# Minibinder variants along a helix of a Nocardia transposase

An asparagine interrupts a run of leucines and alanines on one helix of a transposase from Nocardia, placing a polar amide in the middle of a largely nonpolar surface. This helix is the site addressed by a 78-residue minibinder. All structures and binding outcomes described here are computed predictions, and none is a laboratory measurement.

Target sequence: MMPHRSYRKVSPEVRKAAVEQVVALTGTLRSETEACKVVAEQIGVHANSVRNWVRAAEGPSLERMDVIALRRKVALLQQQLAAAAEMNRTLADTLNEARRRT

Starting binder sequence: MSEAERVFLKGANFLKSAKESGNGSFKATQKAAIENNKLYIKILEELIEASPKDSKLYKDNKRKLKKAKKTLKKVKAA

Computed backbone of the complex, before any changes:
Amino acid sequence: MMPHRSYRKVSPEVRKAAVEQVVALTGTLRSETEACKVVAEQIGVHANSVRNWVRAAEGPSLERMDVIALRRKVALLQQQLAAAAEMNRTLADTLNEARRRT
Amino acid sequence: MSEAERVFLKGANFLKSAKESGNGSFKATQKAAIENNKLYIKILEELIEASPKDSKLYKDNKRKLKKAKKTLKKVKAA
């Protein structure tokens, strides 16, 4: 049996802040693993504890995050679709003007 | 960067260039219209693929896709 790693109880607020800091650092660092190490060192816990908190925050919300990511993709595509449709109308008007001038 | 984003950026840059040369010939405007219609179709295909079958979004975009393919044929033939 591996020795249980001892650390003081981490409050829900500190855990939430650690998760938020990992997410922020992942945007500026090469990997989530590196971000977990940096945060874990700052608060005095093992990097695997921080990673487990990140996965737990993503656990039930991983299914929601998949839906949220899909909804964001759909919203972006709909915005792009609307822009392309407007440009189609503009180009059609320009084609009609060019035809009238000749 | 996803393939859809790359297609959008290429299409957006092309549309910007066509708009900036708005004094261009009929052929240049027709080419821009063809490429924009192709982009519109590509975005519709991505939306349909991302949509649950039998959803309103799926059905609406399938109709738009049919219409867009007809429009592309008309623009090419203009």

In the starting model, binder helix 2 lies along the target helix. Binder Asn36 and Asn37 hydrogen bond to the central asparagine, target Asn88. To one side, binder Phe26, Thr29, Ala32 and Ala33 cover the target from Leu91 to Ala98. To the other, binder Tyr40, Ile43, Leu44, Glu46 and Leu47 cover it from Val74 to Ala85. Each variant is made from the running best and compared with it, beginning with this design.

## Helix 2 along the target's leucines

The first variant has isoleucine in place of binder Ala33 and tryptophan in place of Glu46. Predicted affinity falls sharply, and neither edit is kept. Originally, Ala33 rests against target Leu91 and Glu46 against target Leu77. The variant cannot be placed reliably on the target, so its contacts are unknown. Both edits add bulk and might crowd the helices apart, but their effects cannot be separated.

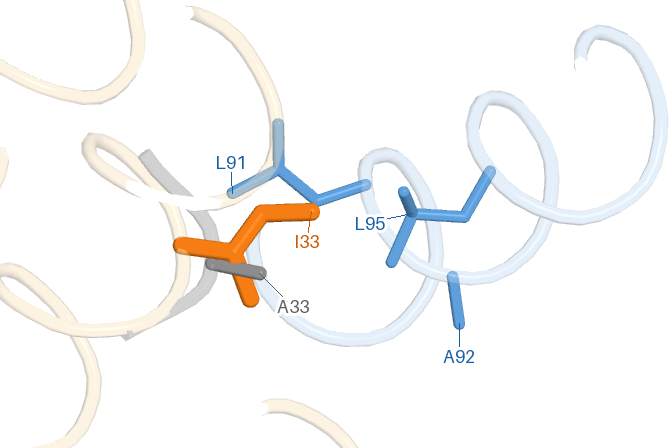
Isoleucine in place of binder Ala33, laid onto the earlier design's pose near target Leu91, Ala92 and Leu95, with the old side chain gray, the new one orange and target residues blue. Throughout, dashed lines are the polar contacts of just the one model drawn; the text follows the consensus of the predictions, so the two can differ.

With glutamate in place of binder Tyr40, predicted affinity is essentially unchanged, and the tyrosine stays. Its ring lies against target Leu81, Ala84 and Ala85. Glutamate keeps Leu81 and Ala85, gives up Ala84 and hydrogen bonds to target Asn88, while binder Asn37 gains a backbone hydrogen bond with Asn88. The added polar contacts may offset the lost ring surface.

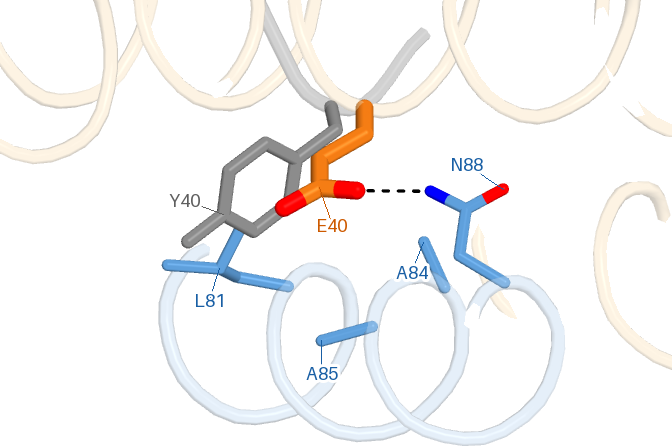
Glutamate in place of binder Tyr40, with target Leu81, Ala84, Ala85 and Asn88.

Phenylalanine in place of binder Leu44 is computed to be unfavorable and is set aside. Leucine meets target Leu81, whereas the variant has no dependable bound arrangement. Both side chains are nonpolar, which suggests that the size or shape of the rigid ring is the difficulty.

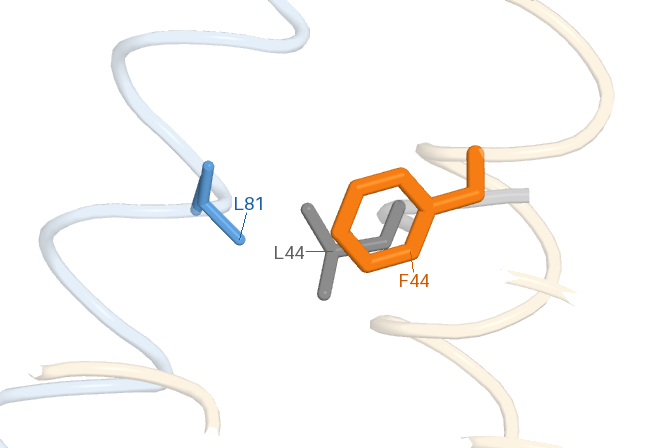
Phenylalanine in place of binder Leu44, beside target Leu81.

## The loop and the ends of helix 2

The next variant carries isoleucine in place of binder Gly24 and valine in place of Thr29. Predicted affinity rises, and this becomes the running best. Gly24, in the loop before helix 2, has no consistent target contact, while Ile24 reaches target Thr94. Val29 touches target Thr94 and Leu95, just as the similarly shaped threonine does. The new nonpolar surface on the loop is a plausible source of the gain, although this variant does not isolate it.

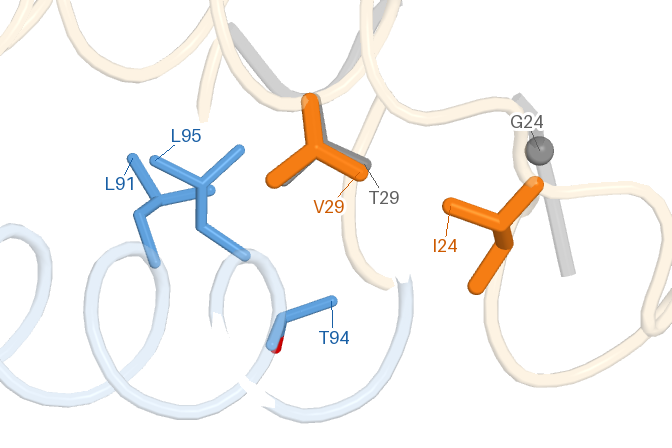
Isoleucine in place of binder Gly24 and valine in place of Thr29, with target Leu91, Thr94 and Leu95.

At the far end of helix 2, glutamate in place of binder Ala50 is computed to be neutral and is not carried forward. Alanine only grazes target Leu70 and Val74. Glutamate lies against target Leu70 and Lys73 and forms a salt bridge with the lysine. An ion pair at the edge of an interface may add little because water already solvates both charges well.

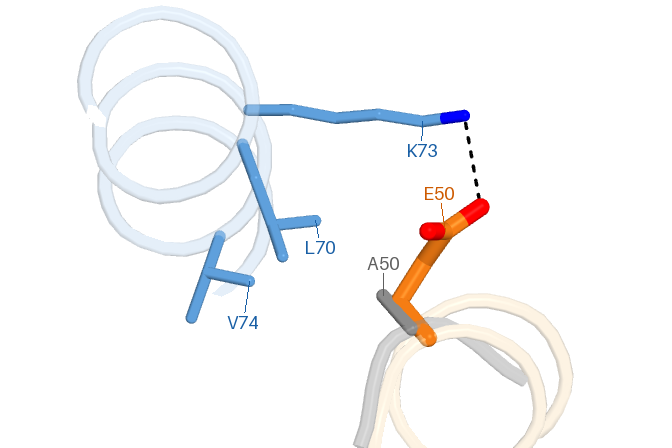
Glutamate in place of binder Ala50, with target Leu70, Lys73 and Val74.

## The contact face of helix 2

Predicted affinity falls with isoleucine in place of binder Asn36, so the asparagine is retained. Asn36 hydrogen bonds to target Asn88 and to the backbone of target Ala84, while resting against target Met87 and Leu91. Isoleucine touches Ala84, Met87 and Leu91, but its side chain cannot hydrogen bond. Binder Phe14 also gains contact with Leu91. A branched hydrocarbon appears poorly suited to this spot beside the target's amide, despite the extra packing.

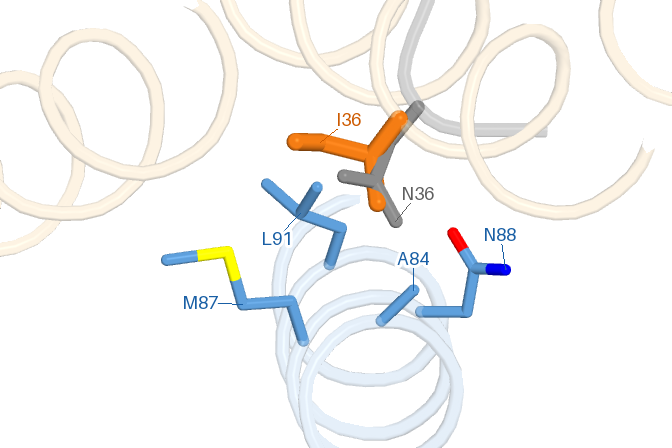
Isoleucine in place of binder Asn36, with target Ala84, Met87, Asn88 and Leu91.

Lysine in place of binder Ile43 is computed to be strongly unfavorable and is dropped. Isoleucine nestles among target Leu77, Gln80 and Leu81, and the lysine variant yields no trustworthy model of the complex. The likely cost is that of burying a charge between leucines while giving up a compact nonpolar side chain.

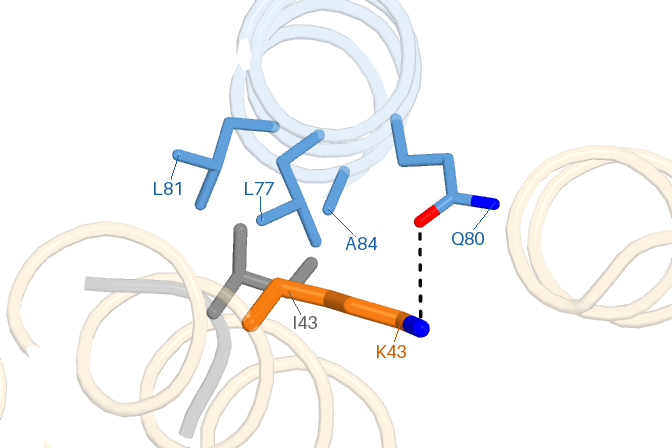
Lysine in place of binder Ile43, with target Leu77, Gln80, Leu81 and Ala84.

With leucine in place of binder Val29, predicted affinity falls, and valine remains. Both residues contact target Thr94 and Leu95, but in the variant binder Ala32 loses its contact with target Leu91. The longer side chain may hold the next turn of the binder helix away from the target.

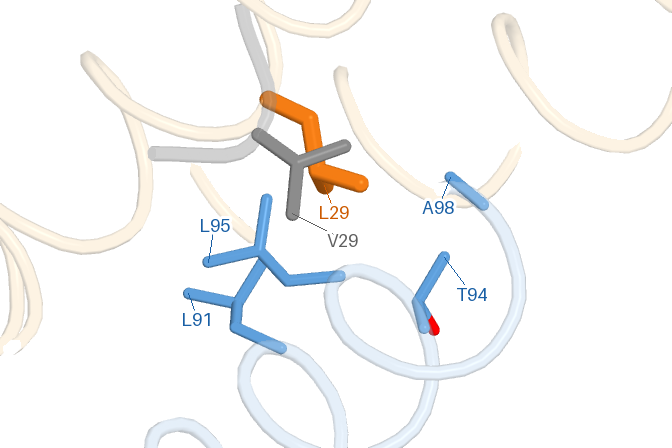
Leucine in place of binder Val29, with target Leu91, Thr94, Leu95 and Ala98.

Isoleucine in place of the neighboring binder Gln30 makes predicted affinity fall steeply, leaving the running best as it is. Either side chain only brushes target Leu95, so the contacts do not explain the loss.

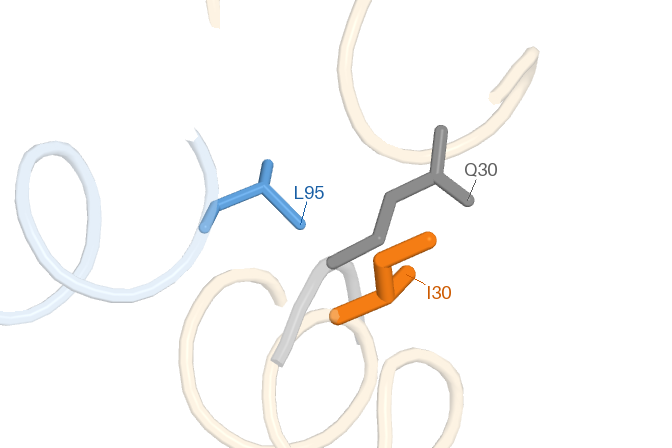
Isoleucine in place of binder Gln30, near target Leu95.

## Helix 1 and its neighbors

In helix 1, isoleucine in place of binder Ala18 is computed to be favorable, and it joins Ile24 and Val29 in the running best. Alanine makes no lasting contact with the target, and isoleucine only just reaches target Thr94. The clearer change is in the loop, where binder Ile24 gains contact with target Glu97 and Ala98. The larger side chain may therefore act indirectly, by supporting the loop against the target.

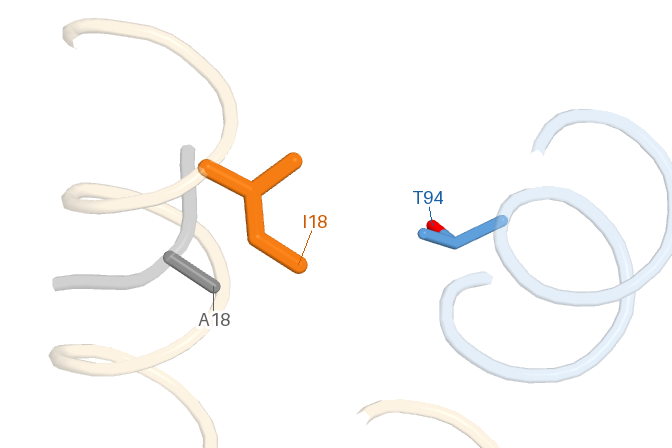
Isoleucine in place of binder Ala18, near target Thr94.

Lysine in place of binder Ala33, on helix 2, is computed to be unfavorable and is not kept. In the running best, alanine sits at the margin of contact with target Asn88 and Leu91. Lysine meets Leu91 more fully, but binder Ile24 loses target Glu97. A long, charged side chain may be hard to accommodate here, a reading consistent with the earlier variant containing the bulkier Ile33.

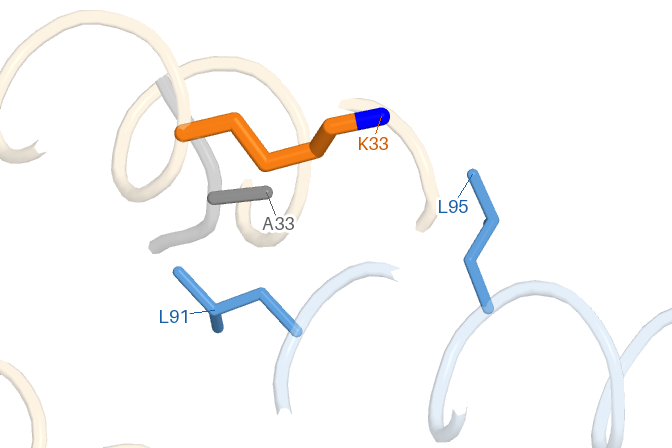
Lysine in place of binder Ala33, with target Leu91 and Leu95.

With leucine in place of binder Phe8, predicted affinity rises, and the edit is carried forward. Phenylalanine touches target Ala83 from helix 1, whereas leucine touches both Ala83 and Ala84. Binder Ala4 also comes against target Gln80, and binder Asn37 gains a backbone hydrogen bond with target Asn88. The smaller side chain seems to let helix 1 settle closer to the flat surface formed by the target's alanines.

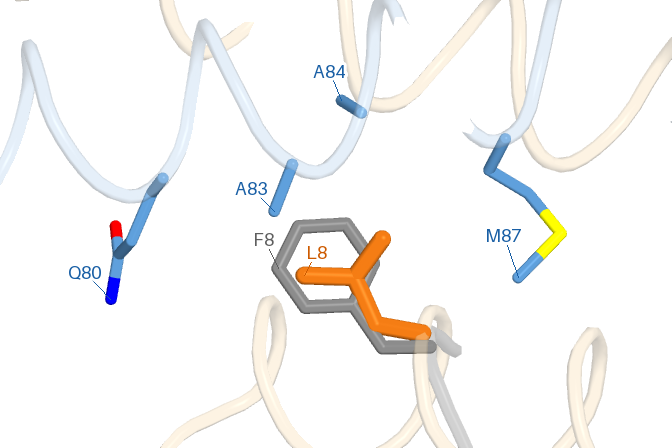
Leucine in place of binder Phe8, with target Gln80, Ala83, Ala84 and Met87.

Aspartate in place of binder Leu15 comes together with lysine in place of Ala50. The pair is computed to be unfavorable and is discarded. Leu15 covers target Met87, Thr90 and Leu91, while aspartate merely skims Thr90 and Thr94. At position 50, lysine turns alanine's marginal contact into packing against target Leu70 and Lys73. Elsewhere, binder Ala4 loses target Gln80, and target Arg101 loses both its hydrogen bond to the backbone of binder Gly22 and its contact with binder Ile24. A short, charged residue facing a mostly nonpolar patch is a plausible cause, but neither edit is tested alone.

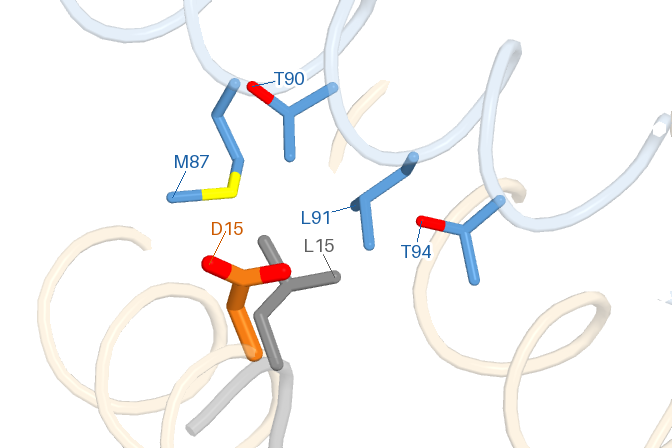
Aspartate in place of binder Leu15, with target Met87, Thr90, Leu91 and Thr94.

Lysine in place of binder Ala33 is next combined with aspartate in place of Asn61, on helix 3. Predicted affinity falls, and the running best stands. Lysine again lies against target Leu91, aspartate gives up the faint contact of Asn61 with target Leu81, and the backbone hydrogen bond between binder Asn37 and target Asn88 disappears. Because Lys33 alone lowers predicted affinity in an earlier design, it could account for this result, leaving the effect of Asp61 uncertain.

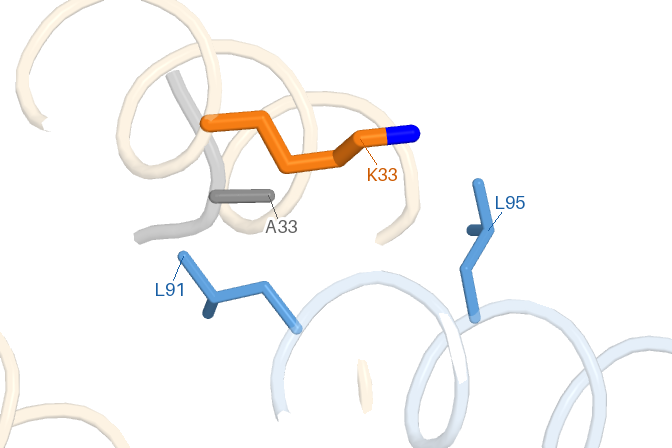
Lysine in place of binder Ala33 in the paired variant, with target Leu91 and Leu95.

## Helix 2 opposite target Leu77 and Asn88

Methionine in place of binder Glu46 leaves predicted affinity about level, so glutamate is retained. Both side chains lie against target Leu77. The methylene groups of glutamate may already supply what this contact needs, leaving little for a nonpolar replacement to add.

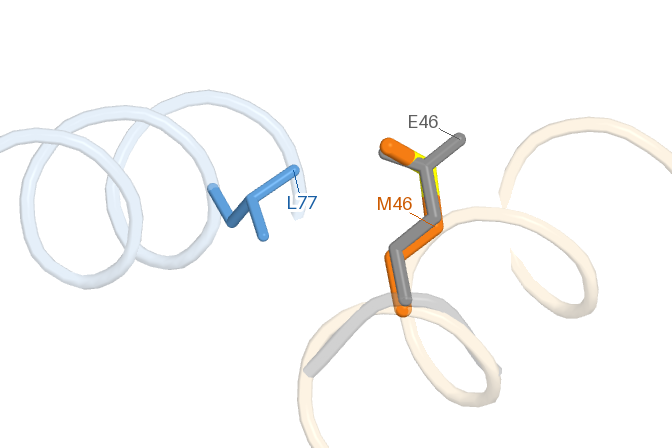
Methionine in place of binder Glu46, beside target Leu77.

A variant with threonine in place of binder Val29 and glutamine in place of Asn36 is computed to be neutral and is not adopted. Threonine preserves the contacts with target Thr94 and Leu95. Glutamine still rests on target Met87 and Leu91 but lacks the hydrogen bonds to target Ala84 and Asn88, and binder Ala4 loses target Gln80. Either both edits are tolerated or their effects cancel.

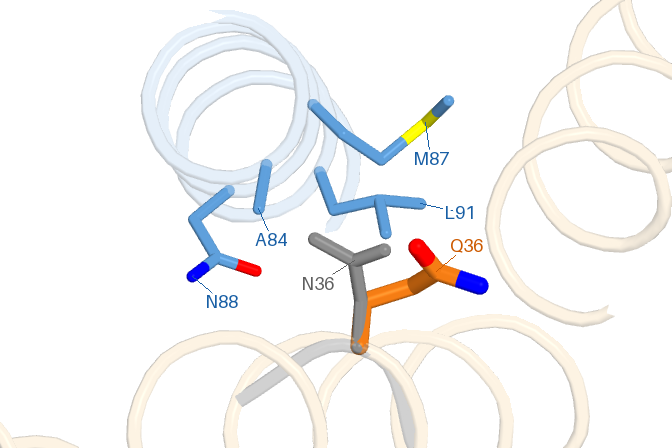
Glutamine in place of binder Asn36 in the paired variant, with target Ala84, Met87, Asn88 and Leu91.

With phenylalanine in place of binder Asn36 and serine in place of Ala50, predicted affinity falls by a large margin, and neither is kept. Phenylalanine maintains contact with target Met87 and Leu91, but the asparagine's hydrogen bonds give way to a backbone hydrogen bond with target Asn88. Binder Asn37 also loses a hydrogen bond to Asn88. Serine, like alanine, only skirts the target around Leu70 and Val74. The ring may disturb the polar center of the site, although a contribution from serine cannot be excluded.

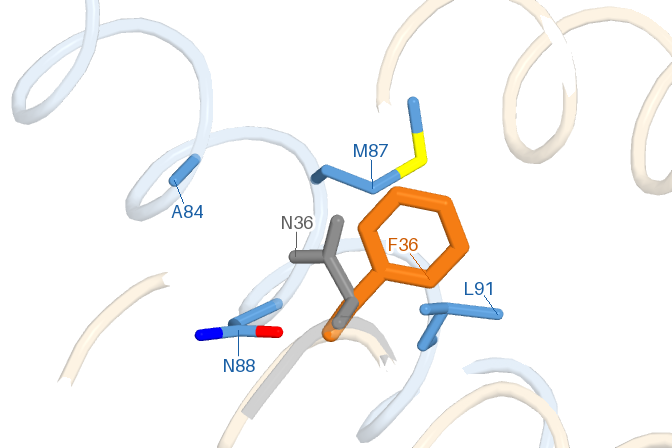
Phenylalanine in place of binder Asn36, with target Ala84, Met87, Asn88 and Leu91.

Glutamine in place of binder Asn36, now alone, leaves predicted affinity much the same, and asparagine stays. Contact with target Met87 and Leu91 again persists, while the hydrogen bonds from this position are lost along with the contact between binder Ala4 and target Gln80. Those bonds therefore appear dispensable, and the results with isoleucine and phenylalanine more likely reflect shape or lack of polarity. Comparison with the earlier glutamine variant also suggests that threonine and valine are nearly equivalent at binder position 29, which points toward Ile24 as the source of the gain it shares with Val29.

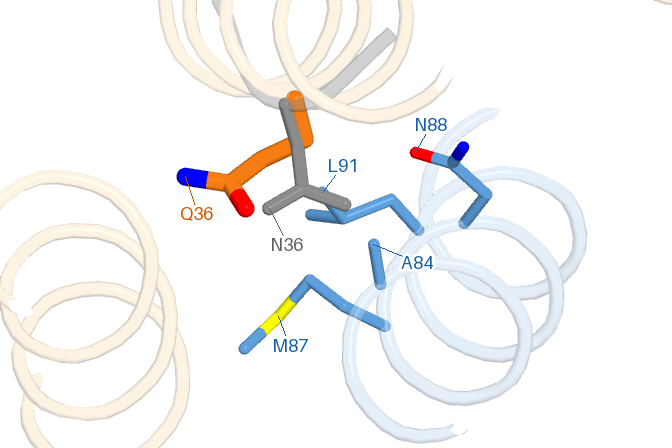
Glutamine in place of binder Asn36, with target Ala84, Met87, Asn88 and Leu91.

Methionine in place of binder Leu39, together with alanine in place of Tyr40, is computed to be unfavorable and is not retained. Leu39 lightly touches target Ala84, and methionine makes no stable target contact. Alanine reduces the tyrosine's coverage of target Leu81, Ala84 and Ala85 to glancing contact with Leu81, Ala84 and Asn88, and binder Asn37 loses its backbone hydrogen bond with Asn88. Since glutamate is tolerated at position 40, reach may matter more there than an aromatic ring, though the methionine could share in the loss.

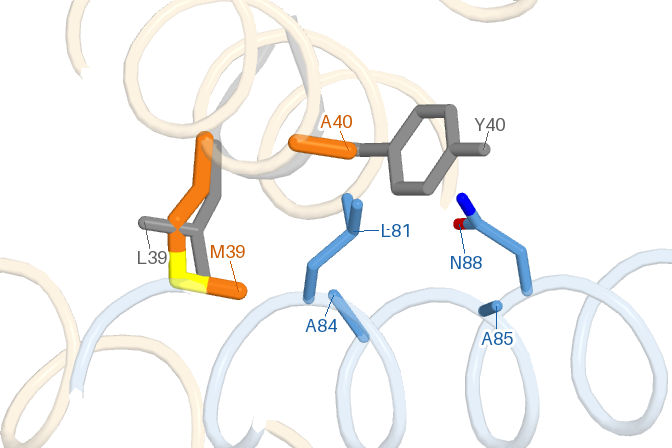
Methionine in place of binder Leu39 and alanine in place of Tyr40, with target Leu81, Ala84, Ala85 and Asn88.

## The whole interface

The best design overall has leucine in place of Phe8, isoleucine in place of both Ala18 and Gly24, and valine in place of Thr29. Its predicted affinity is far above that of the starting design, and its interface is modelled with confidence.

Final binder sequence: MSEAERVLLKGANFLKSIKESGNISFKAVQKAAIENNKLYIKILEELIEASPKDSKLYKDNKRKLKKAKKTLKKVKAA

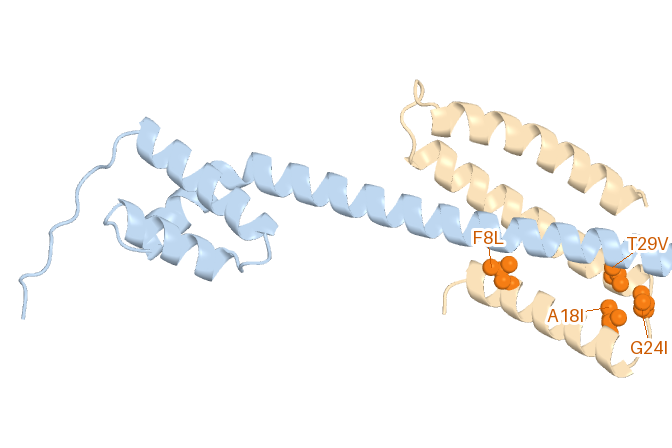
The final complex, with the target pale blue, the binder pale orange and side chains that differ from the start as orange spheres.

The predictions favor a binder helix that matches the target's pattern of nonpolar flanks around a polar center. On one flank, aliphatic binder residues Ile43, Leu44 and Leu47 cover target Val74, Leu77 and Leu81. On the other, binder Phe26 lies against target Leu95, Ala98 and Arg99, accompanied by compact residues: valine or threonine at 29 and alanine at 32 and 33. At the center, binder Asn37 hydrogen bonds to target Asn88, position 36 suits an amide side chain, and position 40 accepts tyrosine or glutamate.

The predictions also favor aliphatic support from helix 1 and the loop. Binder Leu8 fits over target Ala83 and Ala84, binder Leu15 covers target Met87, Thr90 and Leu91, and binder Ile24, apparently helped by Ile18, extends the interface to target Glu97, Ala98 and Arg101.

On the evidence of single edits, the predictions argue against lysine at binder positions 33 and 43, leucine at 29, phenylalanine at 44, and isoleucine at 30 and 36. Paired edits cast less certain doubt on aspartate at 15, phenylalanine at 36, alanine at 40, and the combination of isoleucine at 33 with tryptophan at 46. Methionine at 46 and a salt bridge from position 50 are tolerated but bring no clear predicted gain.